User: What surface does this nanobody cover on its target, a DUF447 family protein from an Archaeoglobi archaeon?

Target: MIEEFGIEKGIYEVIVTTKDLFNEFNAAPMGLISDESGFHFMIYTDTRTFTNIIETEELCVNFVFDPLLYVRSAFTRIPRDEFREEDGAVFLKDADAWIWGRARISEEGEPRRVDFIPEKSRIVRRVIRPVNRGFNSIIEATIHATRFILSGEERYLEWIKHHFAIVEKCGSSRDKEAMEELKKYIEDFSE

Starting nanobody: QVQLVETGGGLVQPGGSLRLSCTASGFTSRIKVATWYRQAPGKQRELVAVIELITGRTNYTDSVRGRFTISRDNTKNMVYLQMNSLKPEDTAVYYCNVNKSSSWGQGTQVTVSS

Predicted starting complex, target first:
């Protein structure tokens, strides 16, 4: 099941979908950590993802290669019609694959460790995706933007500018659309 | 073994108020979520209110939003449901639950009639 995804030790950028007890859905990007103990996330306890996990102890990992969806999941609510359900699993319709399972919350820590135990997965589409530096730079710029909003540190702006230059040179039209979306959330890019 | 005891039900006129209490014992792990459900005669048990005990976040079914308040008392280790502006359709047996336990208490009857 999991061996098909080629996950080695490391941190993988995914979009996590969750639901609460009233069946309201959420999507947020985060790093899936793979190590000797299995899979886990480090999740801040004031996030919608964490509160949904408290309630249902479930999550779904989505492998998404749409840079605009990735940016939007970081900064906005994803509309319900972007989600699908299958046998209790809640996933994104545009994911190439998803892995659903149980989430176990550690007793303490901030950010809080949440162990992920896969139970079901689906490969929706098998697409060969050549490496695109523009796509990779959207991922990096989005991460830096979330940290800049949190901290205000100037170095994050410089790193975002660096990555935007790579998007301009190497990115697809969709990557450039994602860059323009990301600029909306960073006051300094309204010049 | 988890034991759940609900109290505070009774007979009340429309527009009245009641406060339900929930005591949970016999659990071996931290209580992370507490809920109130209700069951009217001939109906399935339905979720009414949720409180996340780690964060304090609450949520409610639409028919009670703005009228019911779920809360906790950290000093007494208790969970409450304050029910205001009660309507005849709120008539039901009310049950609490913690951590989605398969164990249920006897519940407490709430009857709203003129």
């Amino acid at each position: 099941m999991i061996e098909e995804f080629g996950i080695e030790k490391g941190i993988y950028e995914v979009i996590v979908t969750t639901k609460d007890l009233f069946n309201e859905f959420n999507a947020a990007p985060m790093g899936l950590i793979s190590d000797e103990s299995g899979f886990h996330f480090m999740i801040y306890t004031d996030t919608r993802t964490f509160t949904n996990i408290i309630e249902t102890e479930e999550l779904c990992v989505n492998f998404v290669f749409d840079p605009l969806l990735y940016v939007r999941s970081a900064f906005t609510r994803i509309p319900r019609d972007e989600f699908r359900e299958e046998d209790g699993a809640v996933f994104l319709k545009d994911a190439d694959a998803w892995i659903w399972g149980r989430a176990r919350i550690s007793e303490e820590g901030e950010p809080r460790r949440v162990d992920f135990i896969p139970e079901k997965s689906r490969i929706v589409r098998r697409v060969i995706r050549p490496v695109n530096r523009g796509f990779n730079s959207i991922i990096e710029a989005t991460i830096h933007a979330t940290r800049f909003i949190l901290s205000g540190e100037e170095r994050y702006l410089e790193w975002i500018k660096h990555h935007f230059a790579i998007v301009e040179k190497c990115g697809s039209s969709r990557d450039k659309e994602a860059m323009e979306e990301l600029k909306k959330y960073i006051e300094d890019f309204s010049e | 073994q988890v034991q759940l005891v609900e109290t505070g039900g009774g007979l009340v006129q429309p527009g009245g108020s009641l406060r339900l209490s929930c005591t949970a014992s016999g659990f071996t792990s931290r209580i992370k979520v507490a809920t109130w459900y209700r069951q009217a005669p001939g109906k399935q048990r339905e979720l009414v209110a949720v409180i996340e005990l780690i964060t304090g976040r609450t949520n409610y079914t639409d028919s009670v939003r703005g009228r019911f308040t779920i809360s906790r008392d950290n000093t007494k280790n208790m969970v409450y449901l304050q029910m205001n502006s009660l309507k005849p359709e709120d008539t039901a047996v009310y049950y609490c639950n913690v951590n989605k336990s398969s164990s249920w208490g006897q519940g407490t009857q709430v009857t709203v009639s003129s």

Advisor: It covers a helical stretch bearing the target's F50, T51, I54 and E55, and a loop bearing L21 and F22. All structures and binding effects here are computed, not measured. Numbering runs sequentially along each chain, not by an antibody scheme.

User: The first candidate swaps K to Y at position 32 and A to E at 34 in CDR1, and I to V at 54 in CDR2. The binder's K32 grazes target I54 and E57, its A34 has no steady contact, and its I54 meets the target's I54. Does this variant retain less affinity?

Advisor: No, it is predicted to hold more, and becomes the baseline. The pose shifts: Y32 lies against target T45, F50 and I54 and hydrogen-bonds to R112, V54 meets target D46, and E34 makes no steady contact. Binder R57 gains a salt bridge to target E24. The tyrosine plausibly suits this partly hydrophobic patch, but the swaps share the credit.

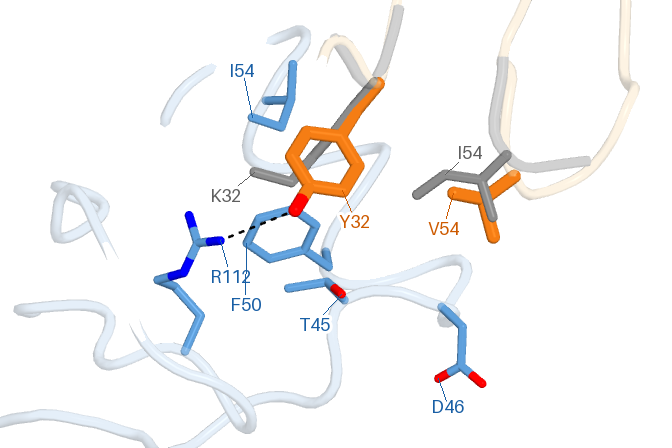
K to Y at position 32 and I to V at 54 near target T45, F50, I54 and R112, with old side chains gray, new ones orange and target residues blue. Dashes in these pictures mark polar contacts in a single prediction; the text counts only contacts that most of the models share.

User: Does Y to W at position 32, replacing that ring against target T45, F50 and I54, confer improved recognition?

Advisor: No, predicted recognition worsens greatly. The binder shifts, putting W32 on target F75, I149 and Y185, and binder R57 loses its salt bridges to D20 and E24. The larger ring probably cannot fit the original site.

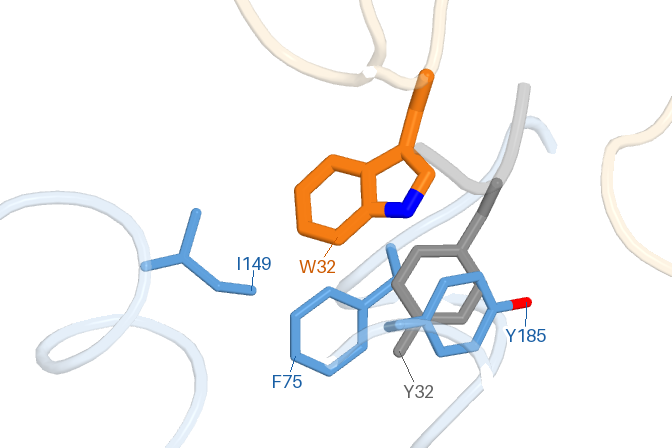
Y to W at position 32, with target F75, I149 and Y185.

User: Help me understand V to I at position 33, where the valine rests on target I54 and E55.

Advisor: Predicted recognition suffers. Isoleucine touches the same residues, and binder K100 even gains a hydrogen bond to the backbone of target E55, so the contacts don't explain the loss.

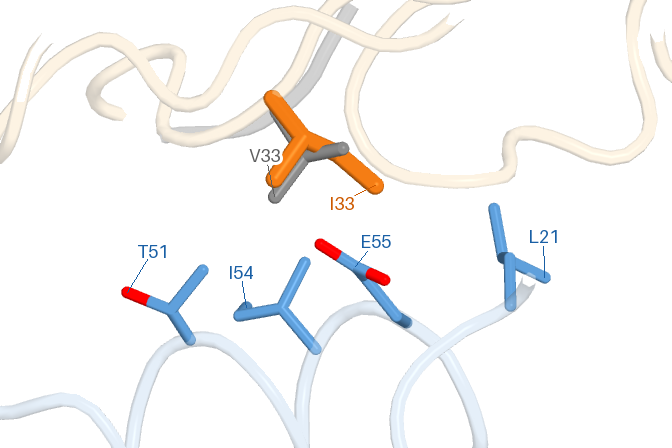
V to I at position 33, with target L21, T51, I54 and E55.

User: Binder T35 only brushes target L21. Does T to D at position 35 leave less affinity?

Advisor: Yes, far less is predicted, and no reliable pose emerges. A charge beside a hydrophobic leucine may be costly, or aspartate may disturb the nanobody itself.

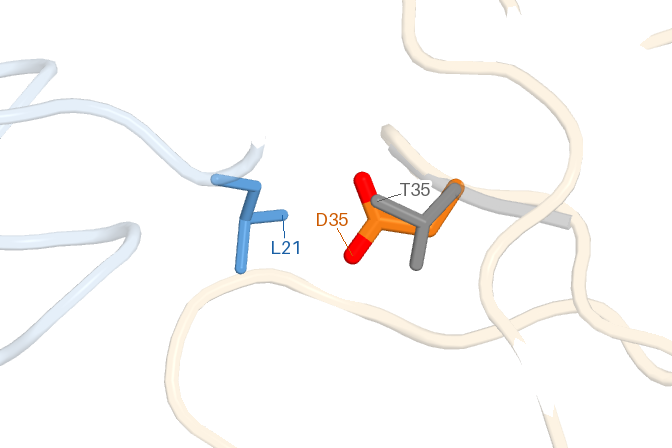
T to D at position 35, overlaid on the baseline pose beside target L21.

User: Take S to D at position 29, V to I at 33 and R to P at 57. S29 skims target E107, V33 rests on I54 and E55, and R57 pairs with D20 and E24 while lying against R48. Does recognition improve?

Advisor: No, it worsens sharply in the prediction. D29 forms a salt bridge with target R112 and I33 keeps the valine's partners, but P57 has no steady contact, and binder N59 loses its hydrogen bond to E24. Losing the arginine's charge pairs probably adds to the isoleucine's cost.

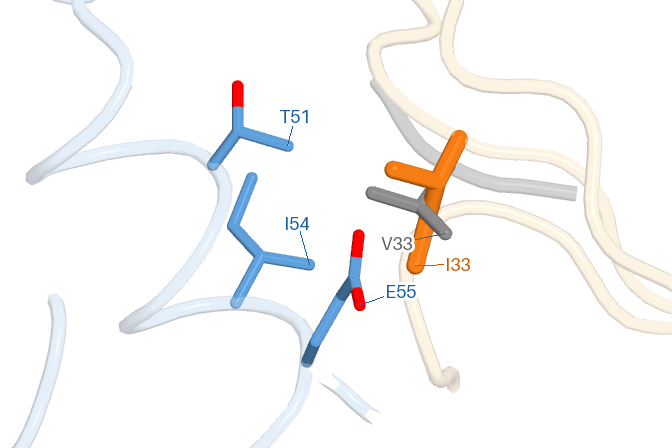
V to I at position 33, with target T51, I54 and E55.

User: What is the effect of E to R at position 52? The glutamate touches target T51 and E55 and lies near D20.

Advisor: Predicted recognition improves, making this the baseline. R52 keeps the T51 contact and forms salt bridges with both D20 and E55. Reversing the charge likely turns repulsion into attraction.

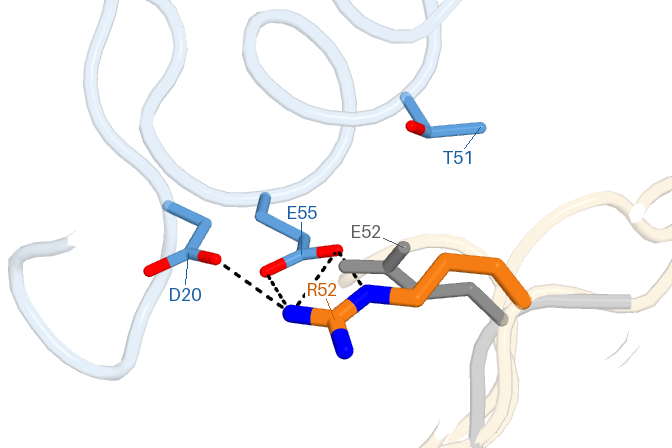
E to R at position 52, with target D20, T51 and E55.

User: Consider S to G at position 29 with K to R at 100, in CDR3. The serine hardly reaches target E107, and the lysine hydrogen-bonds to the backbone of E55. Is less affinity retained?

Advisor: No, more is predicted, and both swaps join the baseline. G29 has no steady contact, while R100 bonds to the backbones of target E55 and T56 and forms a salt bridge with E57. Arginine's broad charged tip may suit the end of this helix, though the glycine could also contribute.

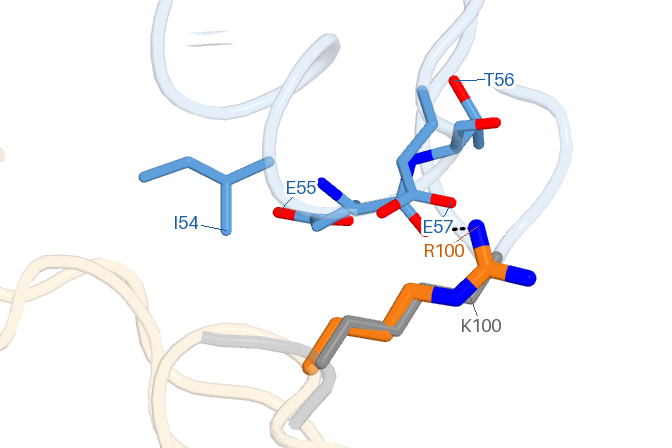
K to R at position 100, with target I54, E55, T56 and E57.

User: Do V to L at position 54, R to K at 57 and N to D at 99 improve recognition? The old residues touch target D46, the D20, E24 and R48 cluster, and I54, respectively.

Advisor: No, computed recognition worsens. L54 and D99 keep their partners, but K57 loses both salt bridges while staying near the positive target R48. Lysine may bridge the two acids less well, although this swap is not isolated.

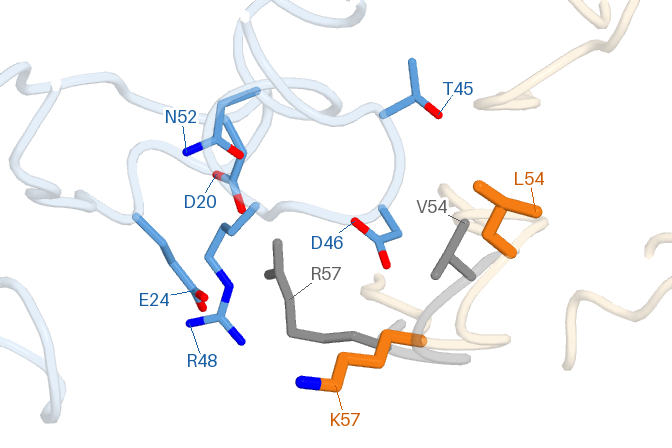
R to K at position 57 and V to L at 54, with target D20, E24, D46 and R48.

User: How should I read V to I at position 33 with R to S at 100? V33 now contacts target T51, I54 and E55, and R100 holds E55, T56 and E57.

Advisor: Predicted recognition suffers badly. S100 bonds to the backbones of target I54 and E55 but loses E57. Binder I33 and R52 both lack their T51 contact, and binder R57 loses its bridge to D20. The bulkier isoleucine may unsettle the interface, but this pair cannot separate the causes.

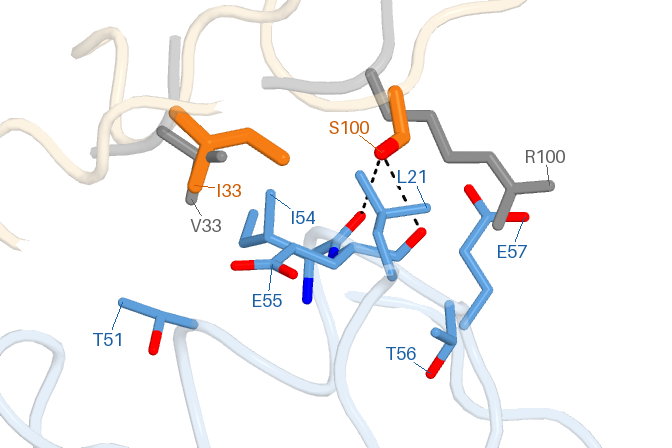
R to S at position 100 and V to I at 33, with target T51, I54, E55 and E57.

User: Binder N59 rests on target F22 and hydrogen-bonds to E24. Does N to I at position 59 retain less affinity?

Advisor: Yes, much less by prediction, with no dependable pose. Isoleucine's side chain cannot donate that hydrogen bond, and its branching may fit poorly.

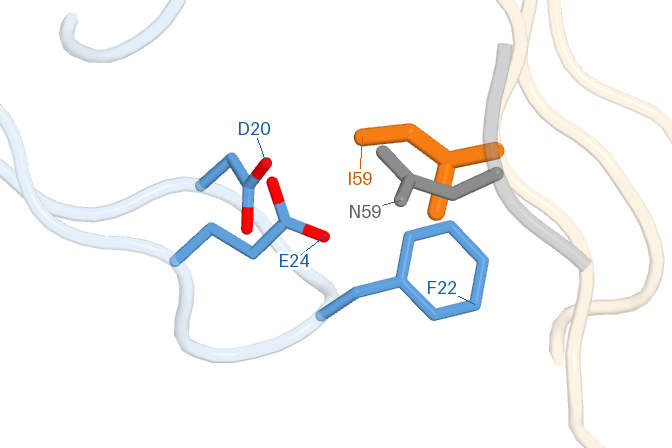
N to I at position 59, with target D20, F22 and E24.

User: Another candidate has R to S at position 52, N to Y at 59 and R to N at 100. The old residues engage target D20, T51 and E55; F22 and E24; and E55 through E57, respectively. Is recognition better?

Advisor: No, it is predicted to be far worse, and the binder has no trustworthy placement. Removing two positive charges facing an acidic surface while enlarging position 59 probably costs too much, though the blame cannot be divided.

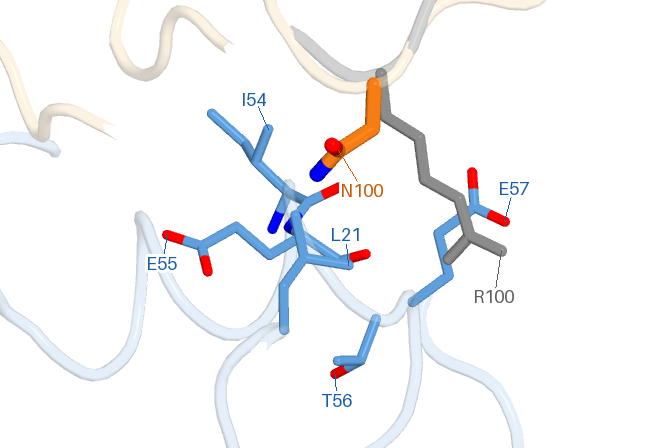
R to N at position 100, overlaid on the baseline pose near target E55, T56 and E57.

User: What does R to S at position 100 do alone, given the arginine's hold on target E55, T56 and E57?

Advisor: Predicted recognition looks essentially the same, so the baseline keeps arginine. Serine still touches E55 and bonds to its backbone. The E57 salt bridge therefore seems dispensable, and the earlier paired loss points toward I33 or the combination.

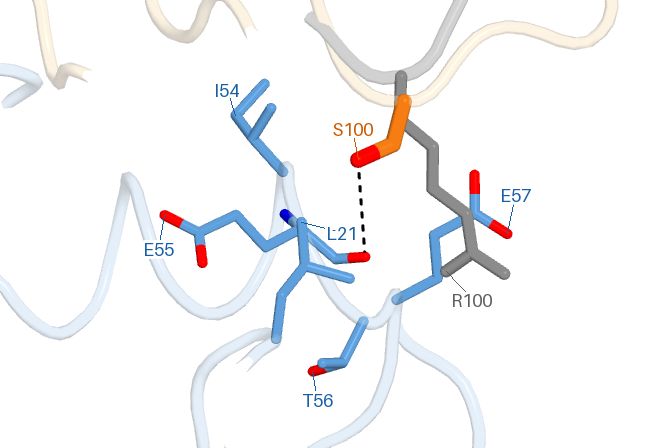
R to S at position 100, with target I54, E55, T56 and E57.

User: Does V to T at position 54, where the valine leans on target D46, leave less affinity?

Advisor: No, predicted affinity is about the same, and valine stays. T54 keeps D46 and adds a hydrogen bond to the backbone of target T45, while binder R57 trades its D20 bridge for a hydrogen bond to T51. Gains and losses may cancel.

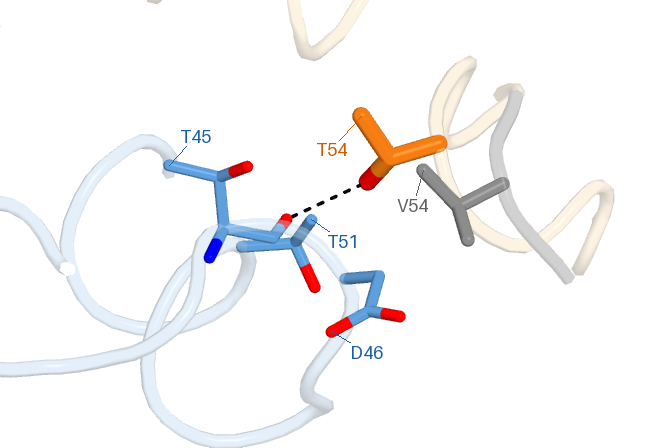
V to T at position 54, with target T45, D46 and T51.

User: Binder R52 bridges target D20 and E55 and touches T51. Does R to N at position 52 improve recognition?

Advisor: No, modelled recognition falls steeply. N52 only grazes target T51, I54 and E55, the pose moves, and binder Y32 leaves T45, F50 and R112. A short, neutral side chain apparently cannot anchor the two acids.

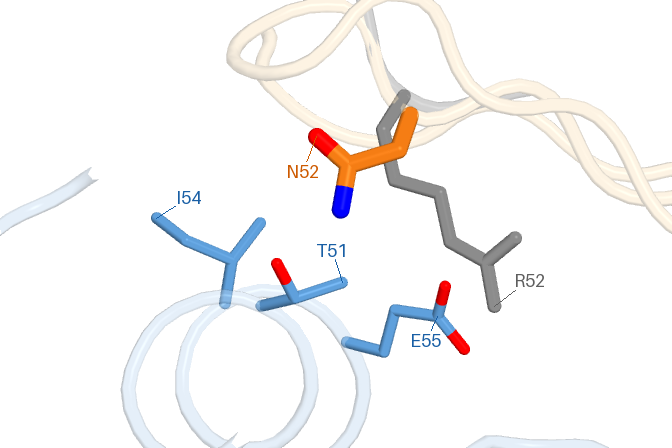
R to N at position 52, with target T51, I54 and E55.

User: I wonder about Y to F at position 32, V to G at 54 and N to D at 59. Y32 contacts target T45, F50, I54 and R112, V54 meets D46, and N59 holds F22 and E24.

Advisor: Predicted recognition suffers heavily. F32 keeps only T45 and F50, and G54 has no steady contact. D59 still touches F22 but loses the E24 bond and brings negative charge near target D20. Any of these could contribute.

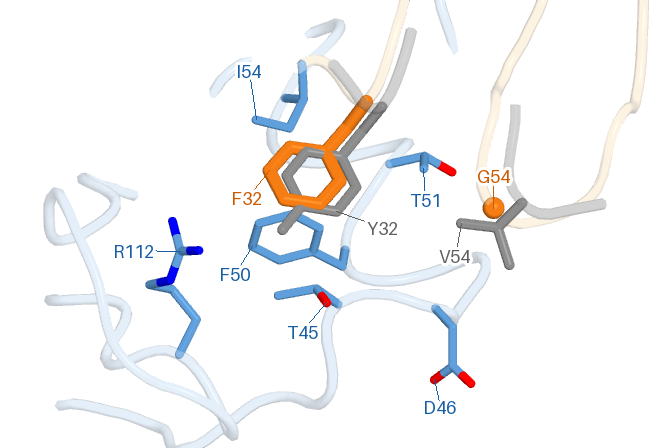
Y to F at position 32 and V to G at 54, with target T45, D46, F50 and R112.

User: Does Y to S at position 32, replacing the tyrosine against target T45, F50, I54 and R112, retain less affinity?

Advisor: Yes, far less is expected. Serine scarcely reaches T45, F50 and I54, and the R112 bond disappears. A hydroxyl without the ring seems too small to fill this site.

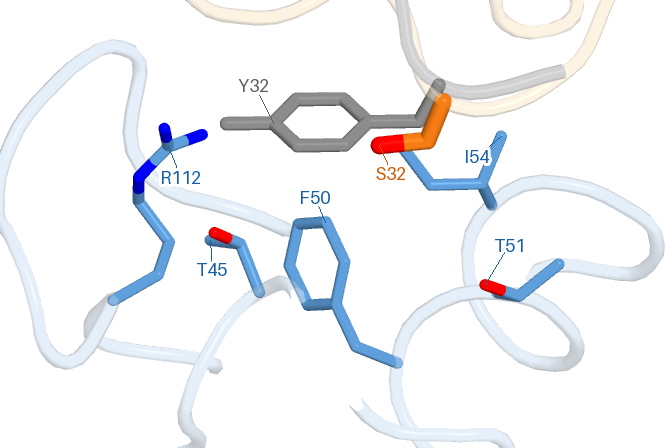
Y to S at position 32, with target T45, F50, I54 and R112.

User: Which design comes out best overall?

Advisor: The baseline carrying G29, Y32, E34, R52, V54 and R100. It has a confidently modelled interface and is predicted to bind far better than the starting nanobody.

Final nanobody: QVQLVETGGGLVQPGGSLRLSCTASGFTGRIYVETWYRQAPGKQRELVAVIRLVTGRTNYTDSVRGRFTISRDNTKNMVYLQMNSLKPEDTAVYYCNVNRSSSWGQGTQVTVSS

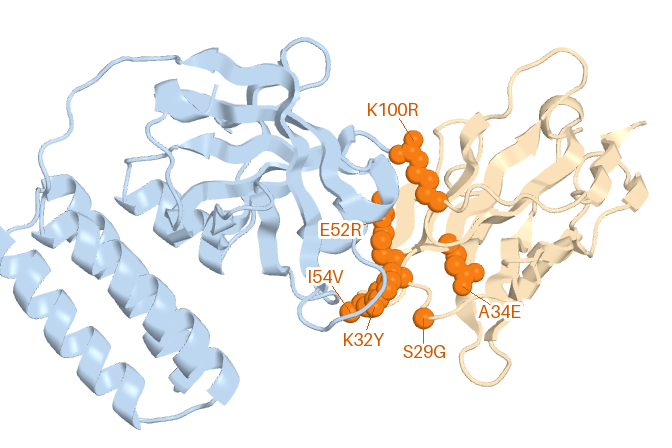
The whole final complex, with the target pale blue, the binder pale orange and side chains that differ from the start as orange spheres.

User: So what does this target want from a binder?

Advisor: The predictions favor tyrosine at binder position 32, covering target T45, F50 and I54 and bonding to R112, with a compact valine at 33. They favor arginine at 52 for target D20 and E55, and asparagine at 59 for F22 and E24. Arginine at 57 pairs with D20 and E24 and looks worth keeping, though it changes only alongside other swaps. Binder L47 and V50 supply hydrophobic cover for the target's L21 and F22 loop.

Binder position 54 accepts valine or threonine, and 100 accepts arginine or serine. The predictions argue against tryptophan or serine at 32, isoleucine at 33 or 59, aspartate at 35, and glutamate or asparagine at 52.